Mutating a minibinder against a Saccharothrix peptidase inhibitor family I36 protein

The target is a peptidase inhibitor family I36 protein from Saccharothrix.

Target sequence: MKAVRTALCAVFAVLALTASTASTAHASAAPEPTCAVLAPYDFECVFVGVVKGRVFLDPVAQRATTQVYLGHSLFGWQKVAEATWPRSRVQAATCGTAFNHTACLYTDFNWSERFVSLRATYDEREIGNWRFTW

Starting binder: NPPPPPPPRPPGMSLERYRRVMRKLYEMRATIKALYERIMRLPEGERSREEVELLGRLIDEWMNLQVDAFA

The predicted pose of the binder on its target:
């Protein structure tokens, strides 16, 4: 089980931002999502309490499944989208609309380097990102 | 299906602001639940359109407050 918590652009921040330490305050560092490896090849992130993304890898079948949930105040996590992707899919978007809101999970898969990067949006607003390794 | 867990406090948010946001989220959910229960006591055809619309707006505001405060 390997999880690499990658602060957004940490390596690039050192290289690209040495001269721009005055990054705008209103651009405040996006909060880290709450992420976990639930089981081998089963990854989950909760973004600001309103979007949950899950990624399941099946290395035998060489496929990935992505799921997106919206957090309902009364009814809890409601799945609003699910899709399955072959190993050849590098970039995928999984989007669902419910309760007048749209949640998307954007995934970048790299099977050869064994990582997946997740980025989530709520009504087209980016609300966090994370990277898992396996 | 339990409601989503509350977000953890971000490093840049003061404890006072975090508590204030969390109290508001809790109070809004309590209001949402009470309104939902009141509406659901009536048969579907007897439910107030205004209360159903208010319930929807409160749920929207509850979601948006989390995004606005923590994203």
């Amino acid at each position: 089980m390997k999880a690499v918590r990658t602060a957004l652009c940490a390596v690039f921040a050192v290289l690209a931002l040495t001269a721009s330490t005055a990054s705008t305050a209103h651009a405040s560092a996006a909060p880290e999502p709450t992420c976990a490896v639930l089981a081998p090849y089963d990854f989950e992130c909760v973004f600001v309490g309103v979007v949950k993304g899950r990624v399941f890898l099946d290395p035998v079948a060489q496929r990935a499944t992505t799921q997106v949930y919206l957090g309902h105040s009364l009814f809890g996590w409601q799945k609003v989208a699910e899709a399955t992707w072959p190993r050849s899919r590098v970039q995928a978007a999984t989007c669902g609309t419910a309760f007048n809101h749209t949640a998307c999970l954007y995934t970048d898969f790299n099977w050869s380097e064994r990582f997946v990067s997740l980025r989530a949006t709520y009504d087209e607003r980016e609300i966090g990102n994370w990277r898992f390794t396996w | 299906n339990p409601p989503p867990p509350p977000p953890p406090r971000p490093p840049g948010m003061s404890l006072e602001r975090y508590r204030r946001v969390m109290r508001k989220l809790y109070e809004m959910r309590a209001t949402i639940k009470a309104l939902y229960e009141r509406i659901m006591r009536l048969p579907e055809g007897e439910r107030s359109r205004e209360e159903v619309e208010l319930l929807g707006r409160l749920i929207d505001e509850w979601m948006n407050l989390q995004v606005d405060a923590f994203a």

All structures and binding outcomes described here come from computation, and none has been measured.

1. With aspartate in place of the binder's Phe70, the design is strongly disfavored by the calculation. Phe70, at the end of helix 2, rests against target Val48, and the variant has no reliable docked position. Replacing a hydrophobic ring with a small, charged group probably removes useful nonpolar contact. The starting design remains the running best.

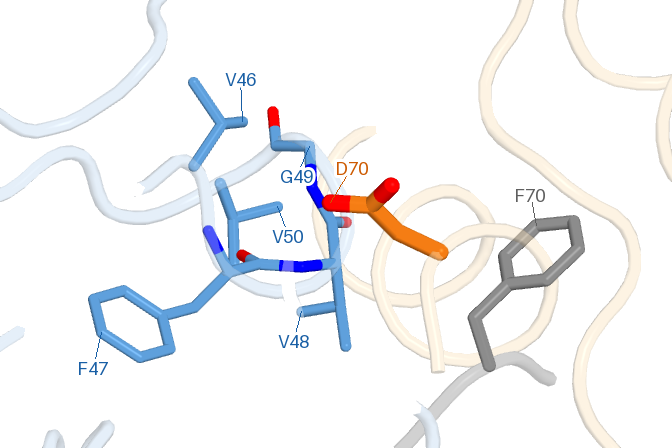
Aspartate (orange) in place of binder Phe70 (gray), with target residues, including Val48 and Val50, in blue. These views use one predicted model apiece and draw its polar contacts as dashes; the text follows the consensus of the predictions, so the two can differ.

2. Glutamate in place of Pro4 and serine in place of Met63 make the modelled interaction much weaker. Pro4, in the binder's opening loop, lies against target Gly71, Gly76 and Trp77, while Met63 on helix 2 meets target His101. The model cannot place this variant confidently. Both mutations trade nonpolar surface for polar groups, so either could be responsible.

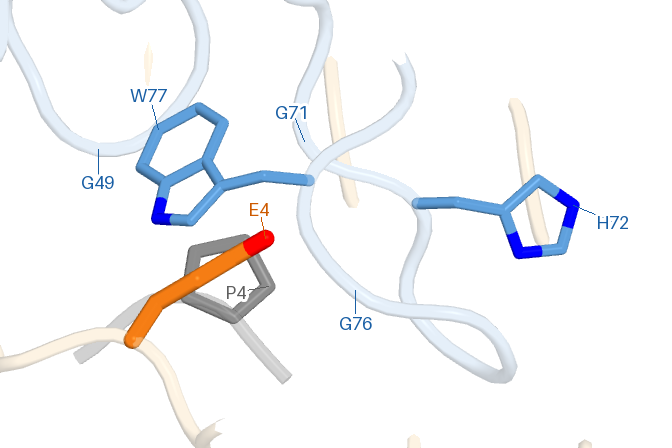
Glutamate in place of binder Pro4, near target Gly71, Gly76 and Trp77.

3. Asparagine in place of Asp60 leaves predicted binding about the same. On helix 2, the aspartate hydrogen-bonds to target His101, whereas the neutral amide only grazes target Phe99, Asn100 and His101. That bond seems to contribute little here, and the mutation is not kept.

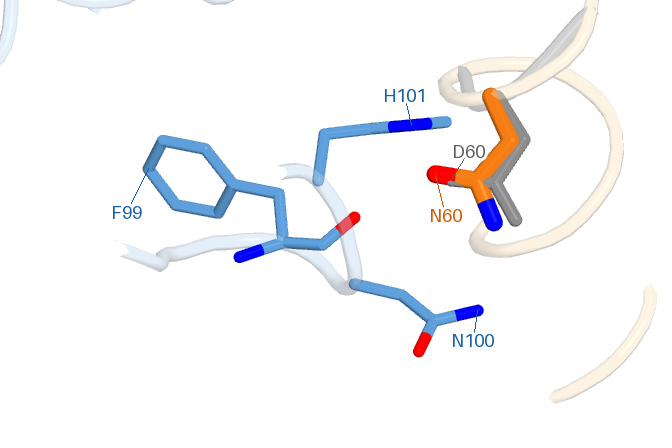
Asparagine in place of binder Asp60, beside target Phe99, Asn100 and His101.

4. Glutamine in place of Trp62 and aspartate in place of Asn64, both on helix 2, are predicted to improve binding greatly. Trp62 leans on target Ser73, while the slimmer Gln62 contacts target His72 and hydrogen-bonds to it. Asp64 retains a hydrogen bond to target Tyr122, despite the like charge of target Asp123 nearby. An amide may suit this polar spot better than a bulky indole, but neither mutation is tested alone. Both enter the running best.

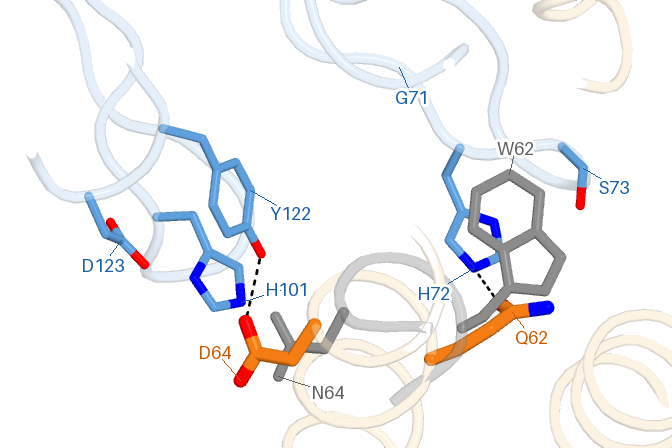
Glutamine and aspartate in place of binder Trp62 and Asn64, with target His72, Ser73, Tyr122 and Asp123.

5. A variant with methionine in place of Lys33 and asparagine in place of Asp60 is inferior by the score. Position 33, on helix 1, touches target Leu74 either way, and Asn60 settles against target His101. However, binder Ile59 loses target Phe99, and binder Met63 loses target His72. Since Asn60 makes little difference in variant 3, suspicion falls on removing the lysine, although the background differs.

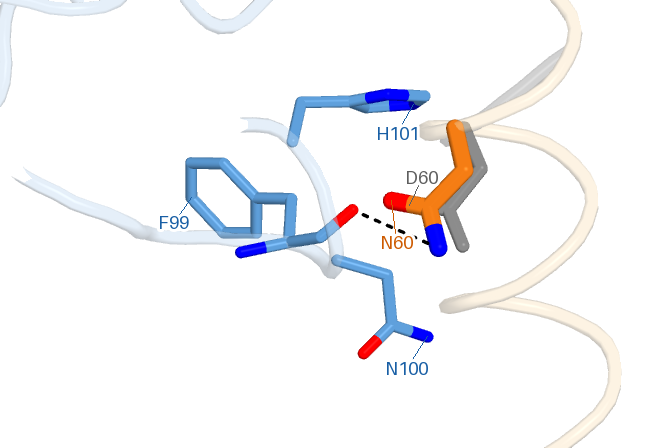
Asparagine in place of binder Asp60, with target Phe99, Asn100 and His101.

6. Proline in place of Arg29, with methionine in place of Asp68, makes the design far less likely to bind, by the model. Arg29 hydrogen-bonds to target Ser73, and Asp68 forms a salt bridge with target Arg125. No dependable complex emerges. Proline may distort helix 1, and methionine cannot pair with a charge, but their effects cannot be separated.

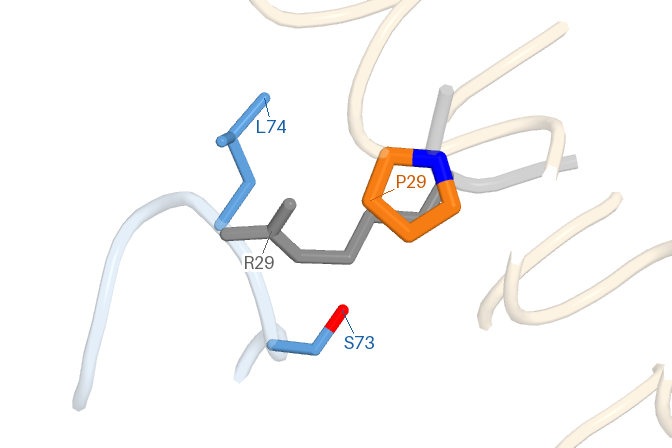
Proline in place of binder Arg29, beside target Ser73 and Leu74.

7. Glutamates in place of Asp60 and Asp68 leave the modelled interaction essentially unchanged. The longer Glu60 reaches target Asn100 and His101, with hydrogen bonds to both, and Glu68 preserves the salt bridge to target Arg125. The added contacts bring no net benefit in this pairing, so the running best stands.

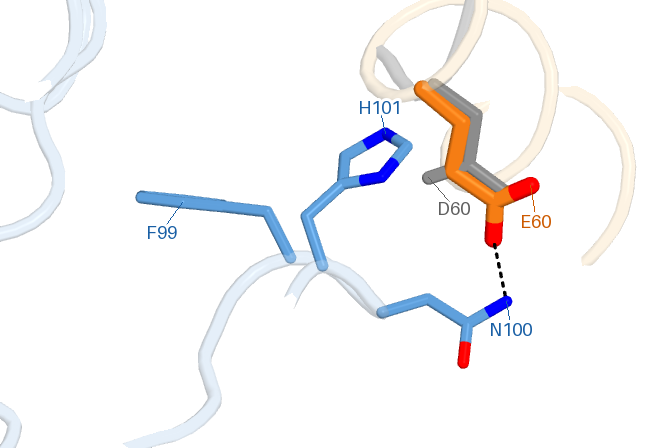
Glutamate in place of binder Asp60, near target Phe99, Asn100 and His101.

8. Valine in place of Met63 is predicted to impair binding severely. In the running best, the methionine nestles among target His72, Phe99, His101 and Tyr122, but valine reaches only Tyr122. A short, branched side chain probably cannot fill this aromatic pocket as flexible methionine does, and valine is also a poorer helix former.

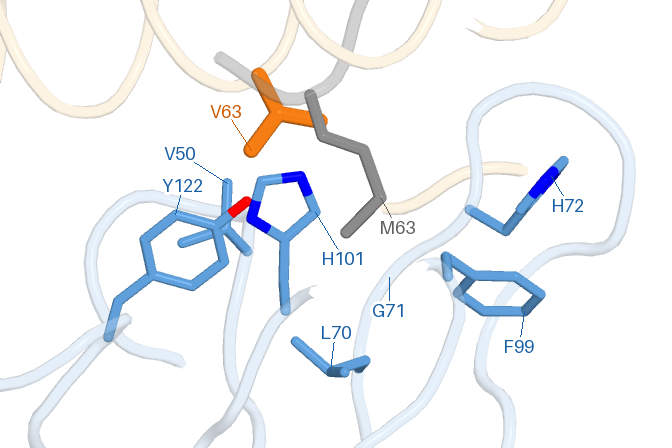
Valine in place of binder Met63, among target His72, Phe99, His101 and Tyr122.

9. With tryptophan in place of Asp60 and valine in place of Asp64, the modelled interaction gets weaker. Trp60 gains contact with target Asn100 and hydrogen bonds with target His101, but Val64 merely brushes target Tyr122, where aspartate makes a hydrogen bond. Losing that bond may outweigh the gains, or the indole may carry its own cost.

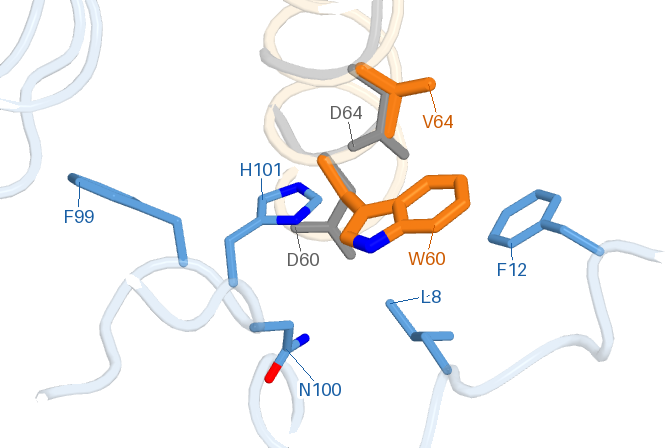
Tryptophan and valine in place of binder Asp60 and Asp64, with target Phe99, Asn100 and His101.

10. Phenylalanine in place of Lys33, together with tyrosine in place of Met63, is disfavored by the calculation. Phe33 still touches target Leu74. Tyr63 keeps target His101 and Tyr122, adds Val50 and hydrogen-bonds to the backbone of Gly71, but gives up His72 and Phe99. The rigid ring may fit the pocket less well, though the lost lysine could also matter.

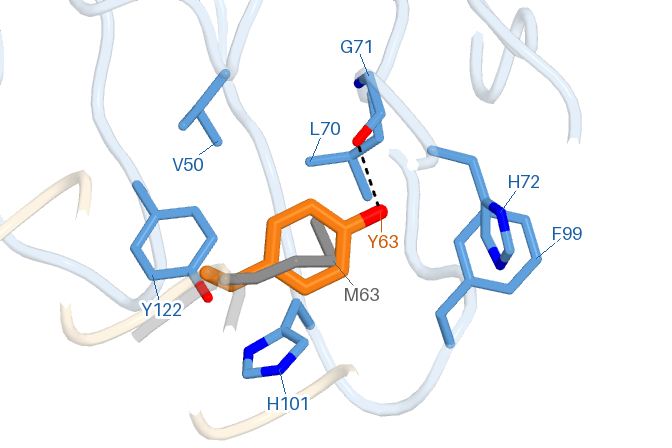
Tyrosine in place of binder Met63, among target Val50, Gly71, His101 and Tyr122.

11. Valine in place of Arg29 and tyrosines in place of Ile32 and Lys33 give a variant that is far inferior by the score. The binder shifts, and helix 1 now meets target Val4, Arg5 and Leu8. The hydrogen bonds from binder Arg29 to target Ser73 and from binder Gln62 to target His72 disappear. The new contacts apparently fail to compensate for the disturbed arrangement.

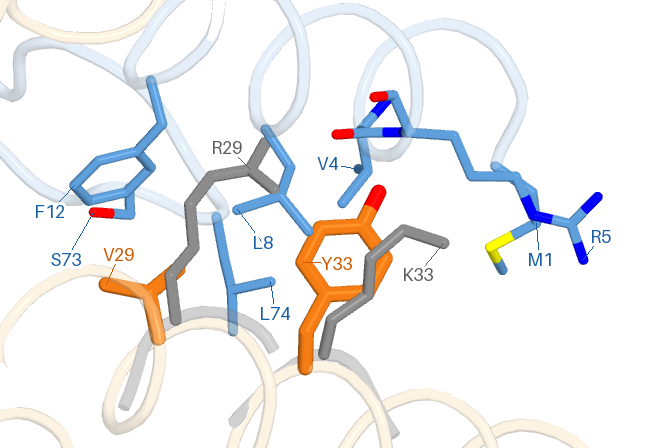
Valine and tyrosine in place of binder Arg29 and Lys33, with target Val4, Arg5, Leu8, Ser73 and Leu74.

12. Glutamate in place of Asp60, on its own, is favored by the calculation. Aspartate hardly reaches the target, whereas glutamate lies against target Asn100 and His101, with a hydrogen bond to the former and a backbone hydrogen bond to the latter. The extra methylene probably supplies the necessary reach, which suggests that Glu68 cancels this benefit in variant 7. Glu60 joins the running best.

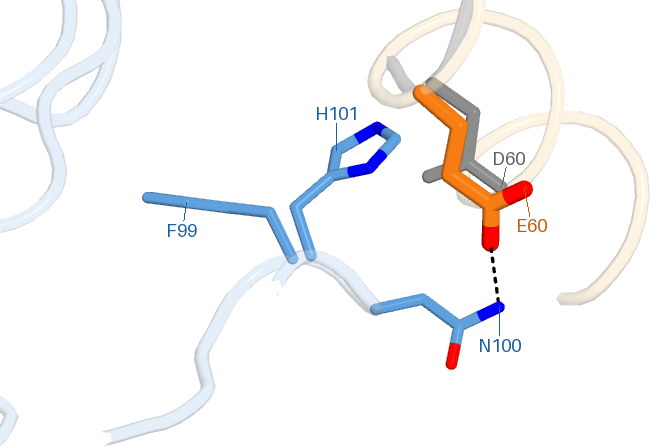
Glutamate in place of binder Asp60, beside target Phe99, Asn100 and His101.

13. With aspartate in place of Pro5, glutamate in place of Lys24 and asparagine in place of Leu42, the modelled interaction gets stronger. Loop residue 5 only skims the target, and neither position 24 on helix 1 nor loop position 42 touches it steadily. Binder Asn1 gains contact with target Phe75 and Gly76, while binder Arg29 loses its hydrogen bond to target Ser73. These contacts do not clearly explain the gain. All three mutations are carried forward.

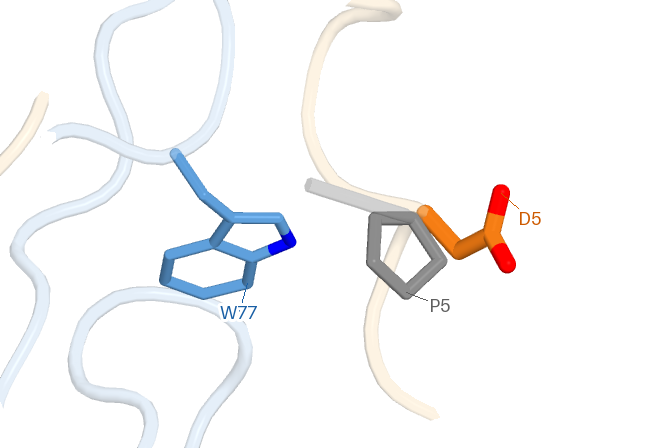
Aspartate in place of binder Pro5, with target Trp77.

14. Asparagine in place of Met63 is strongly disfavored by the calculation. Methionine now contacts target Val50, Phe99, His101 and Tyr122. Asparagine keeps only Val50 and adds a hydrogen bond to the backbone of target Gly71. That bond appears to be poor compensation for leaving the aromatic rings uncovered.

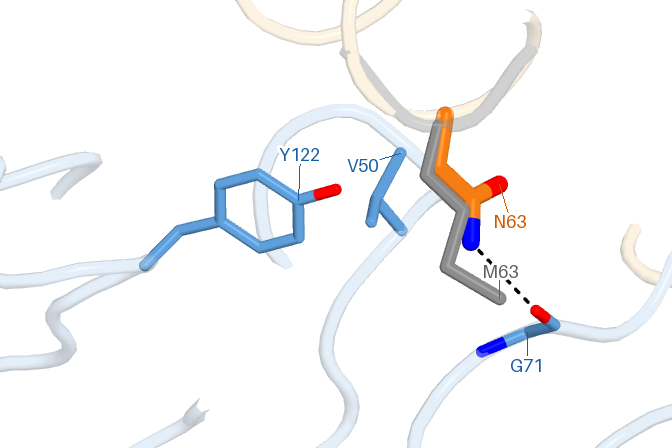
Asparagine in place of binder Met63, near target Val50, Gly71 and Tyr122.

15. Glutamate in place of Lys33 and aspartate in place of Glu60 make binding much less likely, by the model. The shorter Asp60 keeps its backbone hydrogen bond to target His101 but loses target Phe99 and Asn100, consistent with variant 12. Residue 33 stays at the fringe of target Leu74, so any cost of its charge reversal is not evident from the contacts.

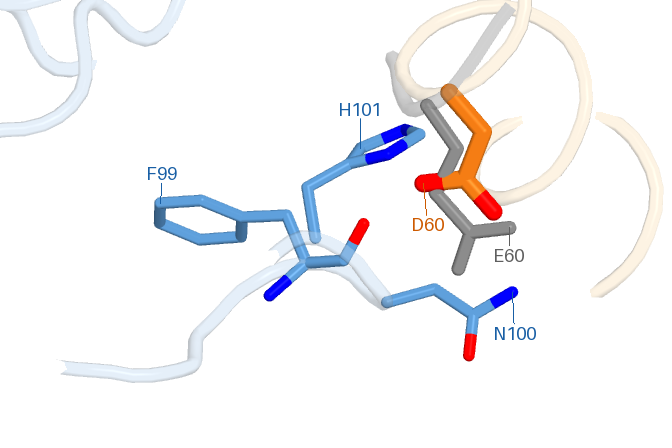
Aspartate in place of binder Glu60, beside target Phe99, Asn100 and His101.

16. Glutamate in place of Asn1, methionine in place of Asp64 and tryptophan in place of Ala71 are predicted to impair binding greatly. In the running best, Asn1 hydrogen-bonds to the backbone of target Phe75 and Trp77, Asp64 bonds to target Tyr122, and Ala71 sits against target Ile127. The variant's placement is too uncertain to interpret. Lost hydrogen bonds and crowding by tryptophan are both plausible causes.

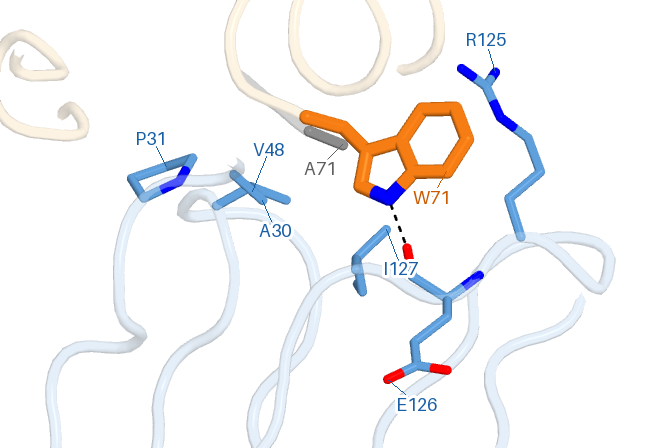
Tryptophan in place of binder Ala71, near target Val48, Arg125 and Ile127.

17. Arginine in place of Glu60 and isoleucine in place of Gln66 make the modelled interaction far weaker. Arg60 still engages target Asn100 and His101 but loses Phe99. Ile66, on helix 2, keeps contact with target Val50 but cannot reproduce glutamine's hydrogen bonds to the backbone of target Val48 and Gly49. Those missing bonds, the charge reversal at 60, or both may account for the drop.

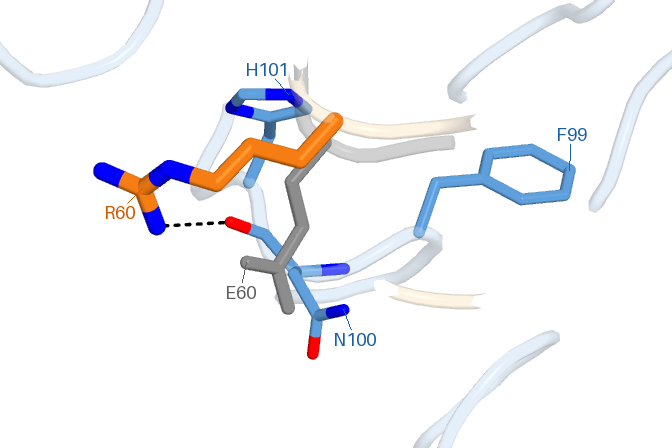
Arginine in place of binder Glu60, with target Phe99, Asn100 and His101.

18. Glutamine in place of Met63 is far inferior by the score. It touches target Val50 and His101 and hydrogen-bonds to the backbone of target Gly71, but loses target Phe99 and Tyr122. Glutamine is about as long as methionine, so the pocket seems to need nonpolar character as well as reach.

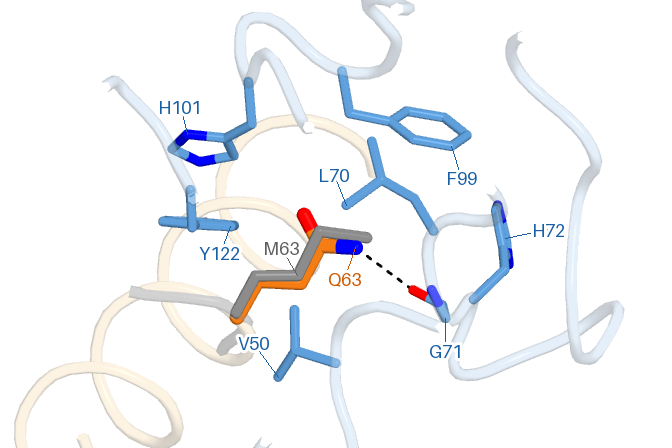
Glutamine in place of binder Met63, among target Val50, Gly71, Phe99, His101 and Tyr122.

The overall best is variant 13, which is predicted to bind much better than the starting design. It differs from the start by Asp5, Glu24, Asn42, Glu60, Gln62 and Asp64, and its interface is modelled with confidence.

Final binder: NPPPDPPPRPPGMSLERYRRVMRELYEMRATIKALYERIMRNPEGERSREEVELLGRLIEEQMDLQVDAFA

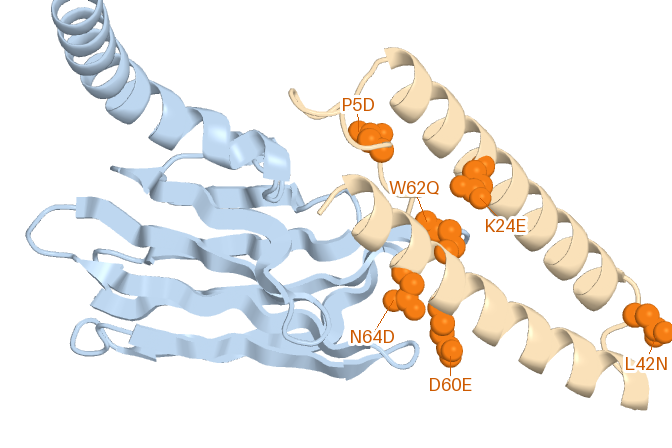
The final complex, with the target pale blue, the binder pale orange and side chains that differ from the start as orange spheres.

Against this target, the predictions favor an interface carried mainly by helix 2. The clearest preferences, each supported by a single-mutation comparison, are for flexible, nonpolar methionine at binder position 63, among target Val50, Phe99, His101 and Tyr122, and for glutamate over aspartate at 60, reaching target Phe99 and Asn100. Phenylalanine at 70, against target Val48, is likewise much preferred to aspartate.

Combined mutations give more tentative support to polar partners around that core: binder Gln62 near target His72, Asp64 for target Tyr122, Gln66 for the target backbone at Val48 and Gly49, and Asp68 for target Arg125. They also favor keeping binder Asn1, Pro4, Arg29 and Lys33 along the target stretch from Gly71 to Trp77.

The calculations argue against short or polar residues at 63 and against trading hydrogen-bonding side chains for hydrophobic ones. An added hydrogen bond is no assurance of better predicted binding, especially when it comes at the expense of packing in the aromatic pocket.